Q: The target is a CdiI immunity protein domain-containing protein from Rhodospirillales.

Target sequence: MTDQEQNPDLDKDVDMRGIYRDHHHRLRASPDTFPVVLADFLETDVSEHSSWCEELLAGLERARRGESFIATGNIYEVMADPVMVEIKNGYDDALEPLRLPLRDLERALLAWLRAIE

Starting binder sequence: SKNSHFHFDVEDFKRYADRLGDPEEAKRIFAKKLEKLIVNLGLPEIVEEFKEKGSDDFLEFLKFSKEELEKRGEKEIVSDTEKVLEFIEKMR

Co-folded model of the target and the binder:
Amino acid sequence: MTDQEQNPDLDKDVDMRGIYRDHHHRLRASPDTFPVVLADFLETDVSEHSSWCEELLAGLERARRGESFIATGNIYEVMADPVMVEIKNGYDDALEPLRLPLRDLERALLAWLRAIE
Amino acid sequence: SKNSHFHFDVEDFKRYADRLGDPEEAKRIFAKKLEKLIVNLGLPEIVEEFKEKGSDDFLEFLKFSKEELEKRGEKEIVSDTEKVLEFIEKMR
Repeated sequence: MTDQEQNPDLDKDVDMRGIYRDHHHRLRASPDTFPVVLADFLETDVSEHSSWCEELLAGLERARRGESFIATGNIYEVMADPVMVEIKNGYDDALEPLRLPLRDLERALLAWLRAIE
Repeated sequence: SKNSHFHFDVEDFKRYADRLGDPEEAKRIFAKKLEKLIVNLGLPEIVEEFKEKGSDDFLEFLKFSKEELEKRGEKEIVSDTEKVLEFIEKMR
């Protein structure tokens, strides 16, 4: 019950701010907390698919080790190298891809996975 | 060939398509998605054969690809494609 209060590393590692369920109980990522593309990727492609979320996390782990990682969801493509990821709308080349540190996507996916479970 | 990770959920796509509110754009997006899935399955000849027909009609591509995938026993993708086509035709 109170283990999180006595383990500041867990509090630091899982930041759930901006992740909530709306009035229809759908999982949301606030655009005030997340870049708009990341928020839409989480809501649209990851949604409540914990196994896909876990597959993405496993792929990011392999990317940190130098493996190429490419993931194609419903709308977005994720491409990762050891330090950076790119999230791109796979169907509208006019939209600018989001680039962010791999660790930032990993943290977001871990928080999202916890919110699904 | 490369080991790409693919995820598609027909119900999530339907919600996205409904949010778009544009059946032609939803059809285009799904056609591009299906093309990528076909190539990832190792079946790029389906896409190449359709291109040789000289058509750029997204609905025609979806129907052609569904038939070719069915011949190859790709039942899950065929079922998902049928559900998406039915949904898009009922939009508007």

A: Every structure and effect on binding described here is computed, not measured.

Q: What happens with glutamine in place of His5 and histidine in place of Phe13 in the binder?

A: The design ranks lower than the start, which remains the reference, the best so far. In the first strand, Gln5 loses histidine's hydrogen bonds to target Glu55 and Arg62 and its contact with Phe69 and Ala71. In the first helix, His13 gains hydrogen bonds to target Asn74 and Tyr91, apparently without compensating.

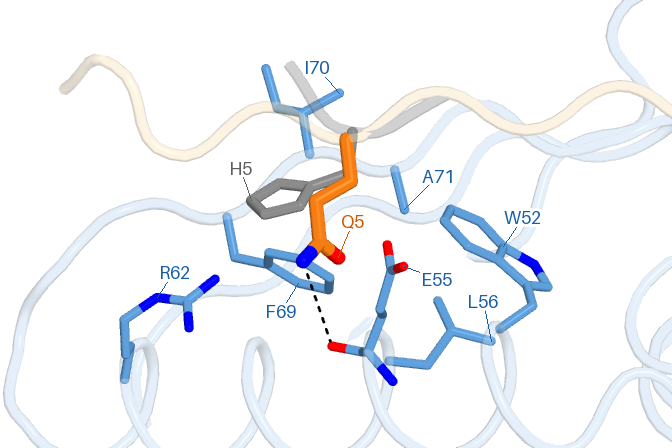
Glutamine in place of His5 near target Trp52 and Phe69, with the old side chain gray, the new orange and target residues blue. Only one of the repeated predictions is pictured each time, with dashes for its possible hydrogen bonds; the discussion ignores those that don't recur across predictions.

Q: What about proline in place of Lys2, leucine in place of His5 and methionine in place of Val84?

A: This ranks far higher and becomes the reference. Leu5 gives up histidine's side-chain hydrogen bonds but still nestles against target Trp52, Glu55, Phe69 and Ala71, a largely nonpolar patch that plausibly suits it. Binder Asn3 gains backbone pairing with target Ile70. Positions 2 and 84 make no lasting contact, though no substitution can be credited alone.

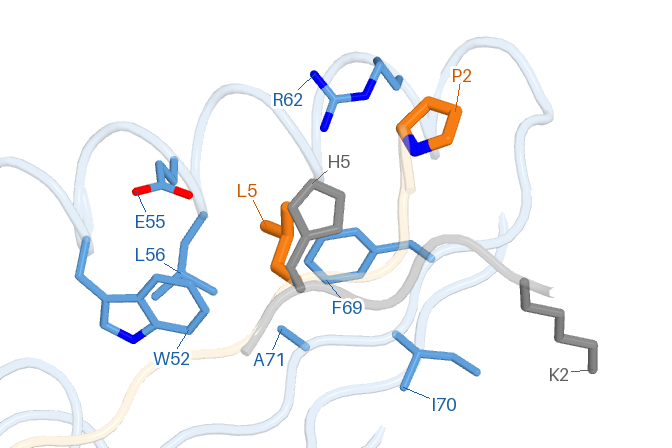
Leucine in place of His5 and proline in place of Lys2, with target Trp52 and Phe69.

Q: Tyrosine in place of Asn3, isoleucine in place of Tyr16 and tryptophan in place of Glu25?

A: It is a far poorer predicted binder. Tyr3 loses asparagine's hydrogen bond to target Arg62. Ile16, in the first helix, touches target Thr44 and Ile75 but lacks the hydroxyl that bonded to Asn89. Trp25 makes no sustained contact.

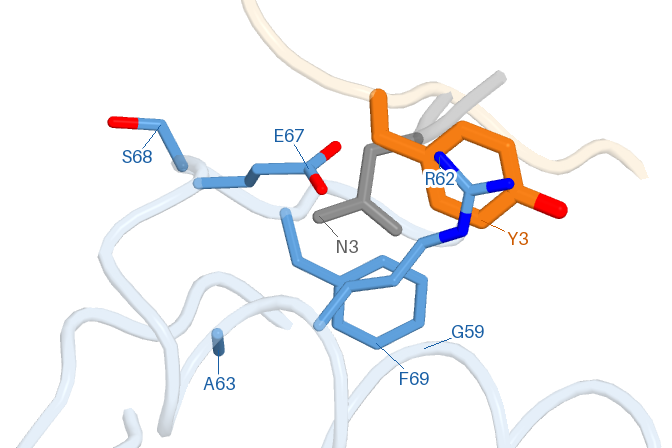
Tyrosine in place of Asn3, near target Arg62 and Phe69.

Q: Arginine in place of Asn3, isoleucine in place of Arg15 and arginine in place of Lys32?

A: The design ranks lower. Arg3 keeps only its backbone pairing with target Ile70, perhaps repelled by Arg62. Ile15 removes a like charge beside target Arg26, and Arg32 preserves lysine's contacts, so position 3 is the likeliest cause.

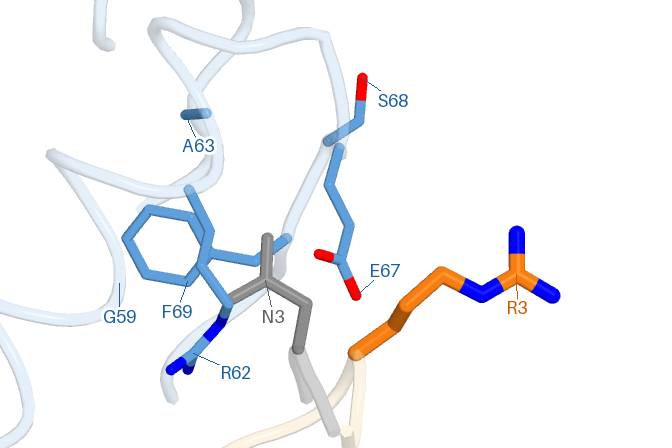
Arginine in place of Asn3, near target Arg62 and Ser68.

Q: Leucine in place of Lys14 and lysine in place of Glu52?

A: This is a better predicted binder and the new reference, carrying both forward. Neither helical position engages the target before or after, so contacts do not explain the gain.

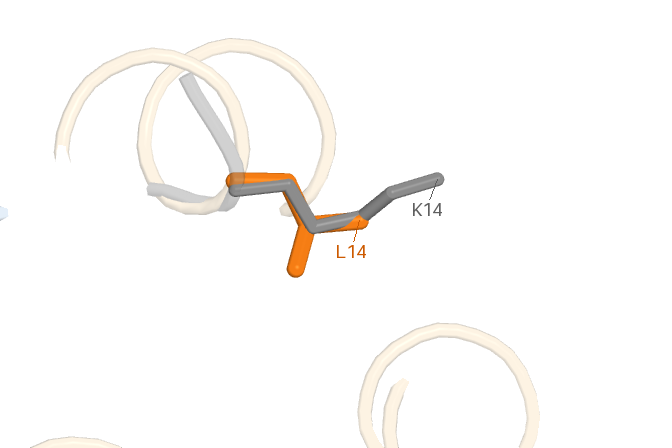
Leucine in place of Lys14, with no target residue near enough to draw.

Q: Valine in place of Ser4, isoleucine in place of Leu20 and serine in place of Ala26?

A: It ranks about level, and the reference stays. Position 4 only grazes target Ile70 either way, and the other two lie off the interface.

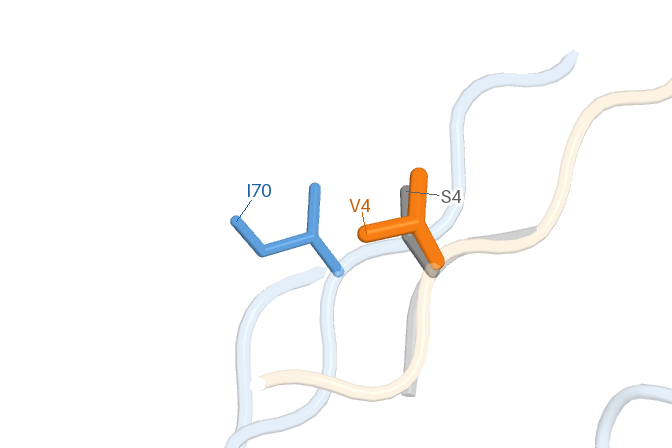
Valine in place of Ser4, beside target Ile70.

Q: Asparagine in place of Pro2, lysine in place of Phe58 and phenylalanine in place of Met84?

A: This ranks lower. None holds a target contact, though binder Lys32 loses its hydrogen bond to target Gly90. The helical substitutions might disturb the binder's own fold.

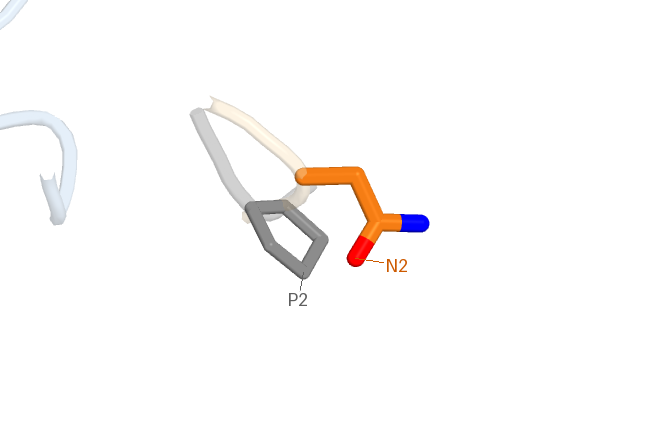
Asparagine in place of Pro2, with no target residue within drawing range.

Q: Glutamine in place of Ser1, histidine in place of Arg15 and valine in place of Ile29?

A: The result is a poorer predicted binder. Gln1 brushes target Ser68, and His15 loses arginine's contact with Arg26. Val29, in the second helix, still meets target Tyr91 but offers less nonpolar surface.

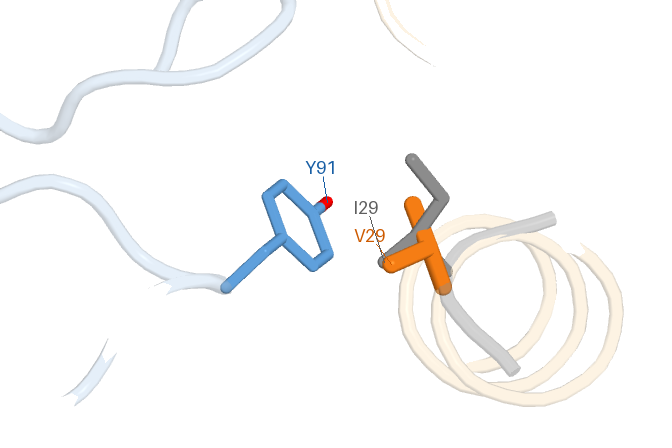
Valine in place of Ile29, beside target Tyr91.

Q: Valine in place of Tyr16 and glutamate in place of Lys32?

A: The design ranks far lower. Val16 still touches target Ile75 but cannot hydrogen-bond to Asn89. Glu32 loses lysine's bond to the target's Gly90 backbone and most of its contact with Tyr91.

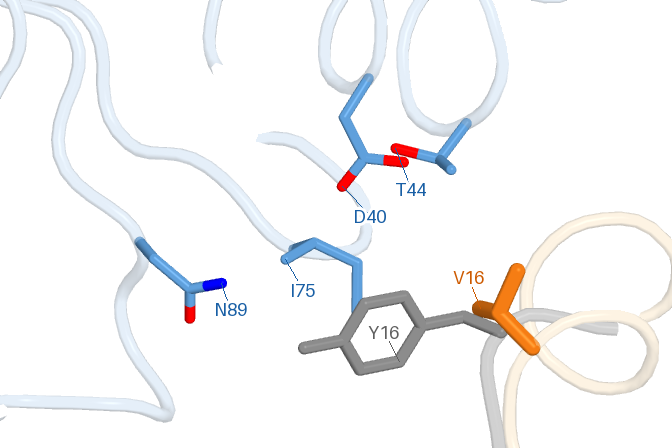
Valine in place of Tyr16, near target Ile75 and Asn89.

Q: Asparagine in place of Asp9, tyrosine in place of Asp12 and histidine in place of Arg19?

A: Predicted binding is much poorer. Asn9 keeps aspartate's contacts, but in the first helix Tyr12 trades a hydrogen bond to target His49 for simple packing, and His19 loses the salt bridge to Asp40. Either loss could matter.

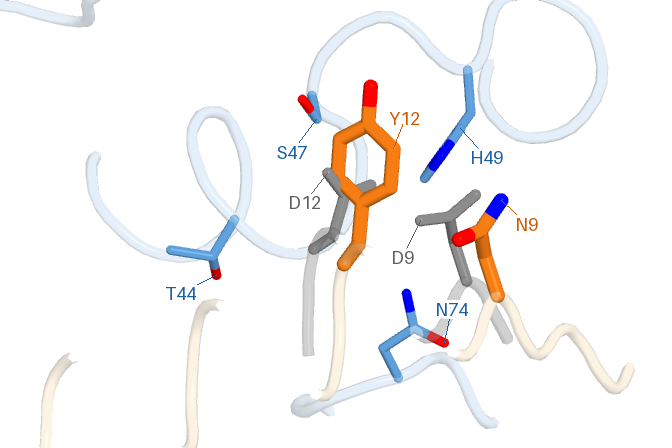
Tyrosine in place of Asp12 and asparagine in place of Asp9, near target His49 and Asn74.

Q: Isoleucine in place of Phe8 and lysine in place of Arg19?

A: It ranks far lower, which contacts hardly explain. Lys19 retains the salt bridge to target Asp40, and loop position 8 skims Asn74 either way. Phenylalanine may support the loop, or arginine may pair better with the carboxylate.

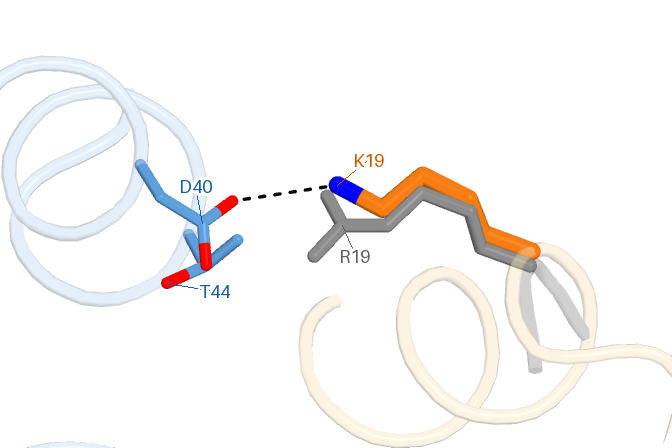
Lysine in place of Arg19, near target Asp40 and Thr44.

Q: Isoleucine in place of Tyr16 and valine in place of Ile29?

A: This is a far poorer predicted binder. Val29 keeps contact with target Tyr91, while Ile16 again forfeits the bond to Asn89. The earlier design containing Val29 falls less, which points toward Tyr16.

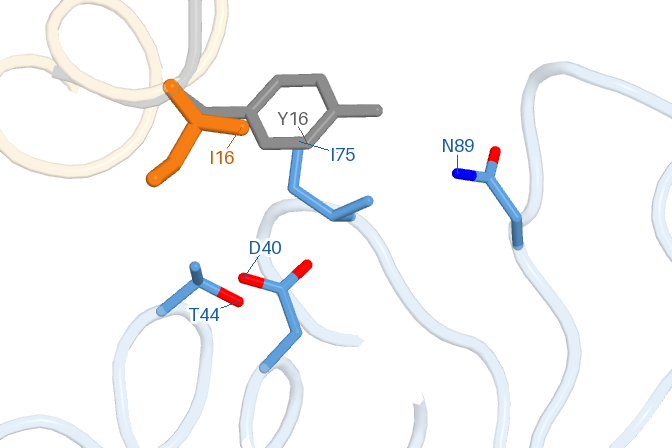
Isoleucine in place of Tyr16, near target Thr44, Ile75 and Asn89.

Q: Alanine in place of Leu5, arginine in place of Phe13 and leucine in place of Tyr16?

A: The design ranks far lower, and its placement is too uncertain to read contacts. It removes the large side chains that cover target Trp52, Phe69 and Ile75, probably weakening both strand and helix anchors.

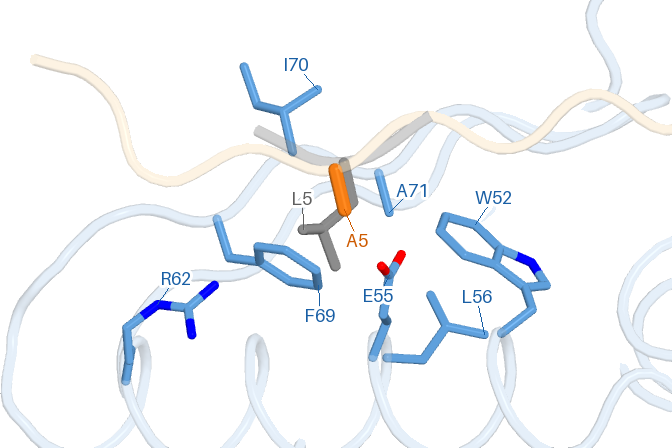
Alanine in place of Leu5, near target Trp52 and Phe69.

Q: Tryptophan in place of Arg28 and leucine in place of Lys33?

A: It ranks much lower. Trp28 leans on target Tyr91 but loses arginine's bond to that backbone, and Leu33 cannot replace lysine's bonds to the Gly73 and Asn74 backbone. These target loops seem to favor long hydrogen-bond donors.

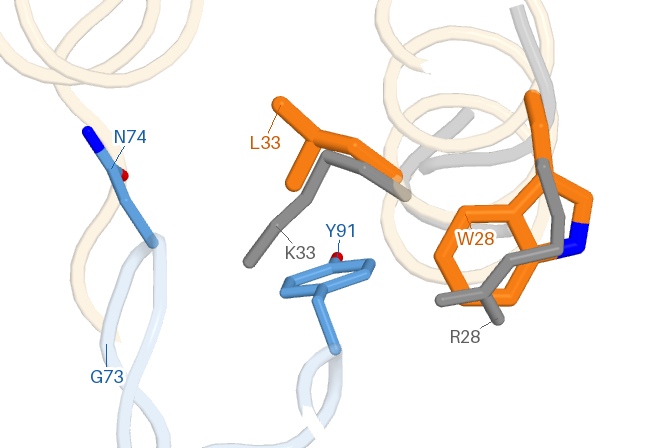
Leucine in place of Lys33 and tryptophan in place of Arg28, near target Gly73, Asn74 and Tyr91.

Q: Valine in place of Phe8, glutamine in place of Asp9 and lysine in place of Arg28?

A: A far poorer predicted binder results. The loop contacts persist, but Lys28 loses the bond to target Tyr91, and binder Asn3 loses packing against target Arg62 and Phe69. Removing Phe8 may also contribute.

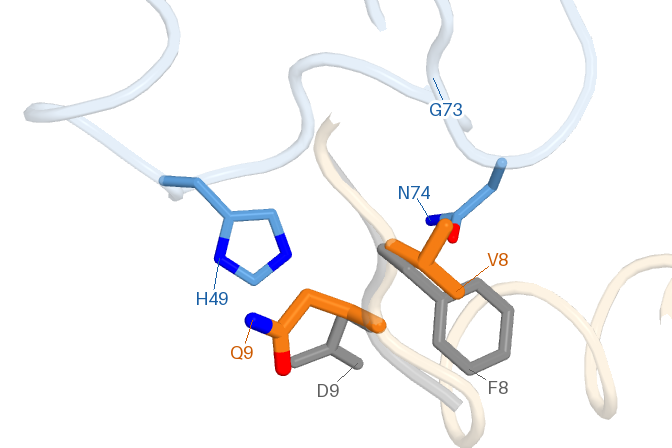
Glutamine in place of Asp9 and valine in place of Phe8, near target His49 and Asn74.

Q: Arginine in place of Phe8, serine in place of Asp9 and tyrosine in place of Glu25?

A: This ranks far lower, with no reliable binding arrangement predicted. In the reference, Asp9 meets target His49 and Asn74, while Phe8 and Glu25 make only glancing contact. Every design lacking Phe8 falls steeply, suggesting a structural role.

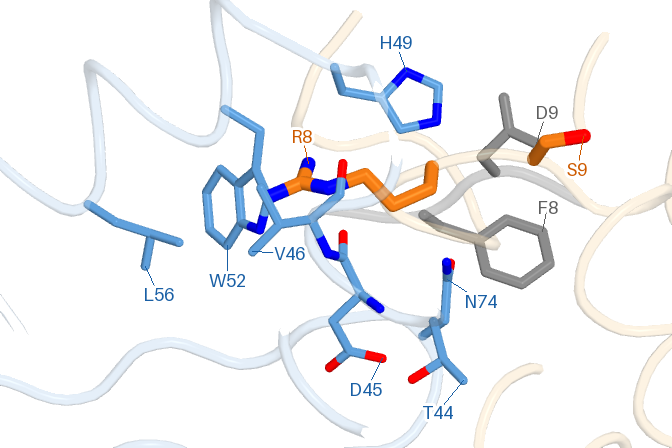
Arginine in place of Phe8 and serine in place of Asp9, overlaid on the reference pose near target His49 and Asn74.

Q: Valine in place of Pro2 and glutamate in place of Lys32?

A: The ranking is essentially unchanged, so the reference stays. Val2 gains contact with target Ile70, while Glu32 loses the Gly90 bond but still rests against Tyr91. Unless these offset each other, Lys32 is dispensable, further implicating Tyr16 in the earlier design with Glu32.

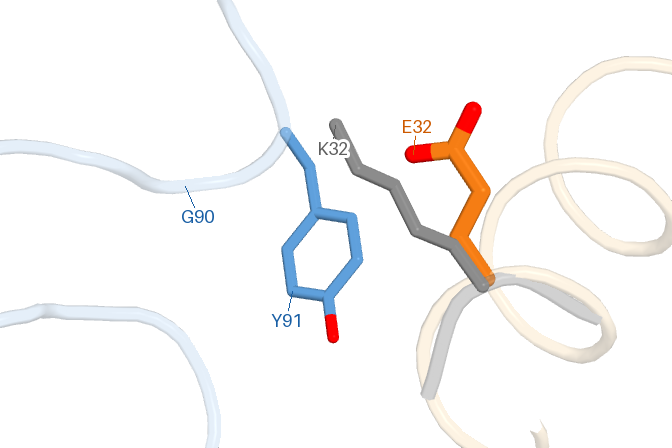
Glutamate in place of Lys32, near target Gly90 and Tyr91.

Q: Tryptophan in place of Leu5 and glutamate in place of Arg15?

A: The design ranks far lower, although Glu15 forms a salt bridge with target Arg26. Trp5 shifts from target Trp52 and Glu55 toward Gly59 and Arg62 and loses backbone pairing with Ile70, suggesting it is too bulky.

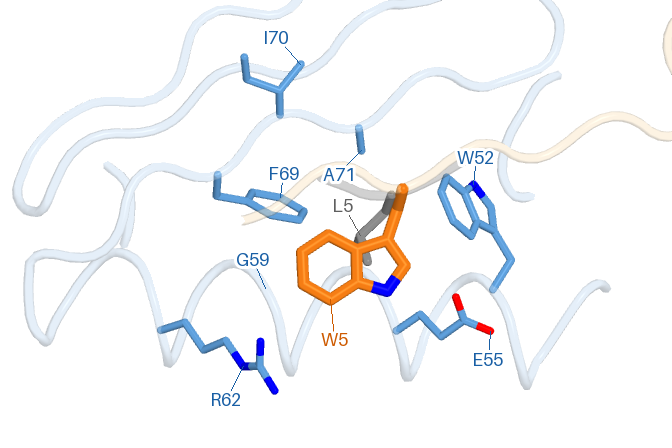
Tryptophan in place of Leu5, near target Trp52, Arg62 and Ile70.

Q: Which design is best overall?

A: The one carrying Pro2, Leu5, Leu14, Lys52 and Met84. It ranks far above the start, with a confidently predicted interface.

Final sequence: SPNSLFHFDVEDFLRYADRLGDPEEAKRIFAKKLEKLIVNLGLPEIVEEFKKKGSDDFLEFLKFSKEELEKRGEKEIVSDTEKMLEFIEKMR

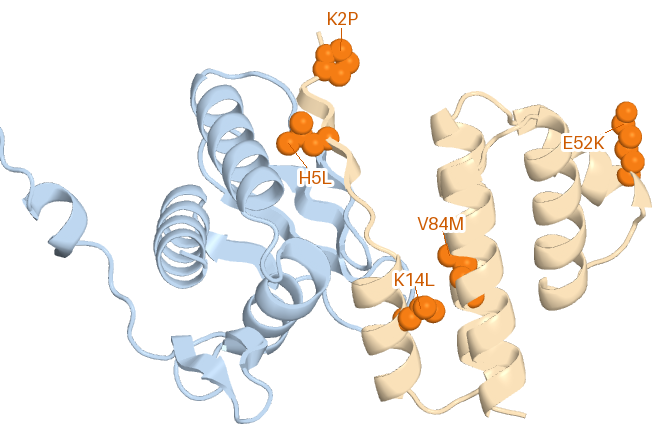
The final complex, with the target pale blue, the binder pale orange and side chains differing from the start as orange spheres.

Q: What does this target want from a binder?

A: The predictions favor a strand pairing with target Ile70 and Thr72, with binder Asn3 bonding to target Arg62, and a medium nonpolar side chain, Leu5, against target Trp52 and Phe69. Binder His7, Asp9 and Asp12 gather around target His49. The first helix favors aromatic Phe13 and Tyr16 over target Ile75, with tyrosine's hydroxyl reaching Asn89, and Arg19 opposite target Asp40. The second favors Ile29 against target Tyr91, with Arg28 and Lys33 donating hydrogen bonds to the target's loop backbone.

Though these lessons come from combined substitutions, the predictions argue against very small or bulky residues at binder position 5, aliphatic ones at 16, and replacing Phe8. Removing the like charge at binder Arg15 never accompanies a predicted gain.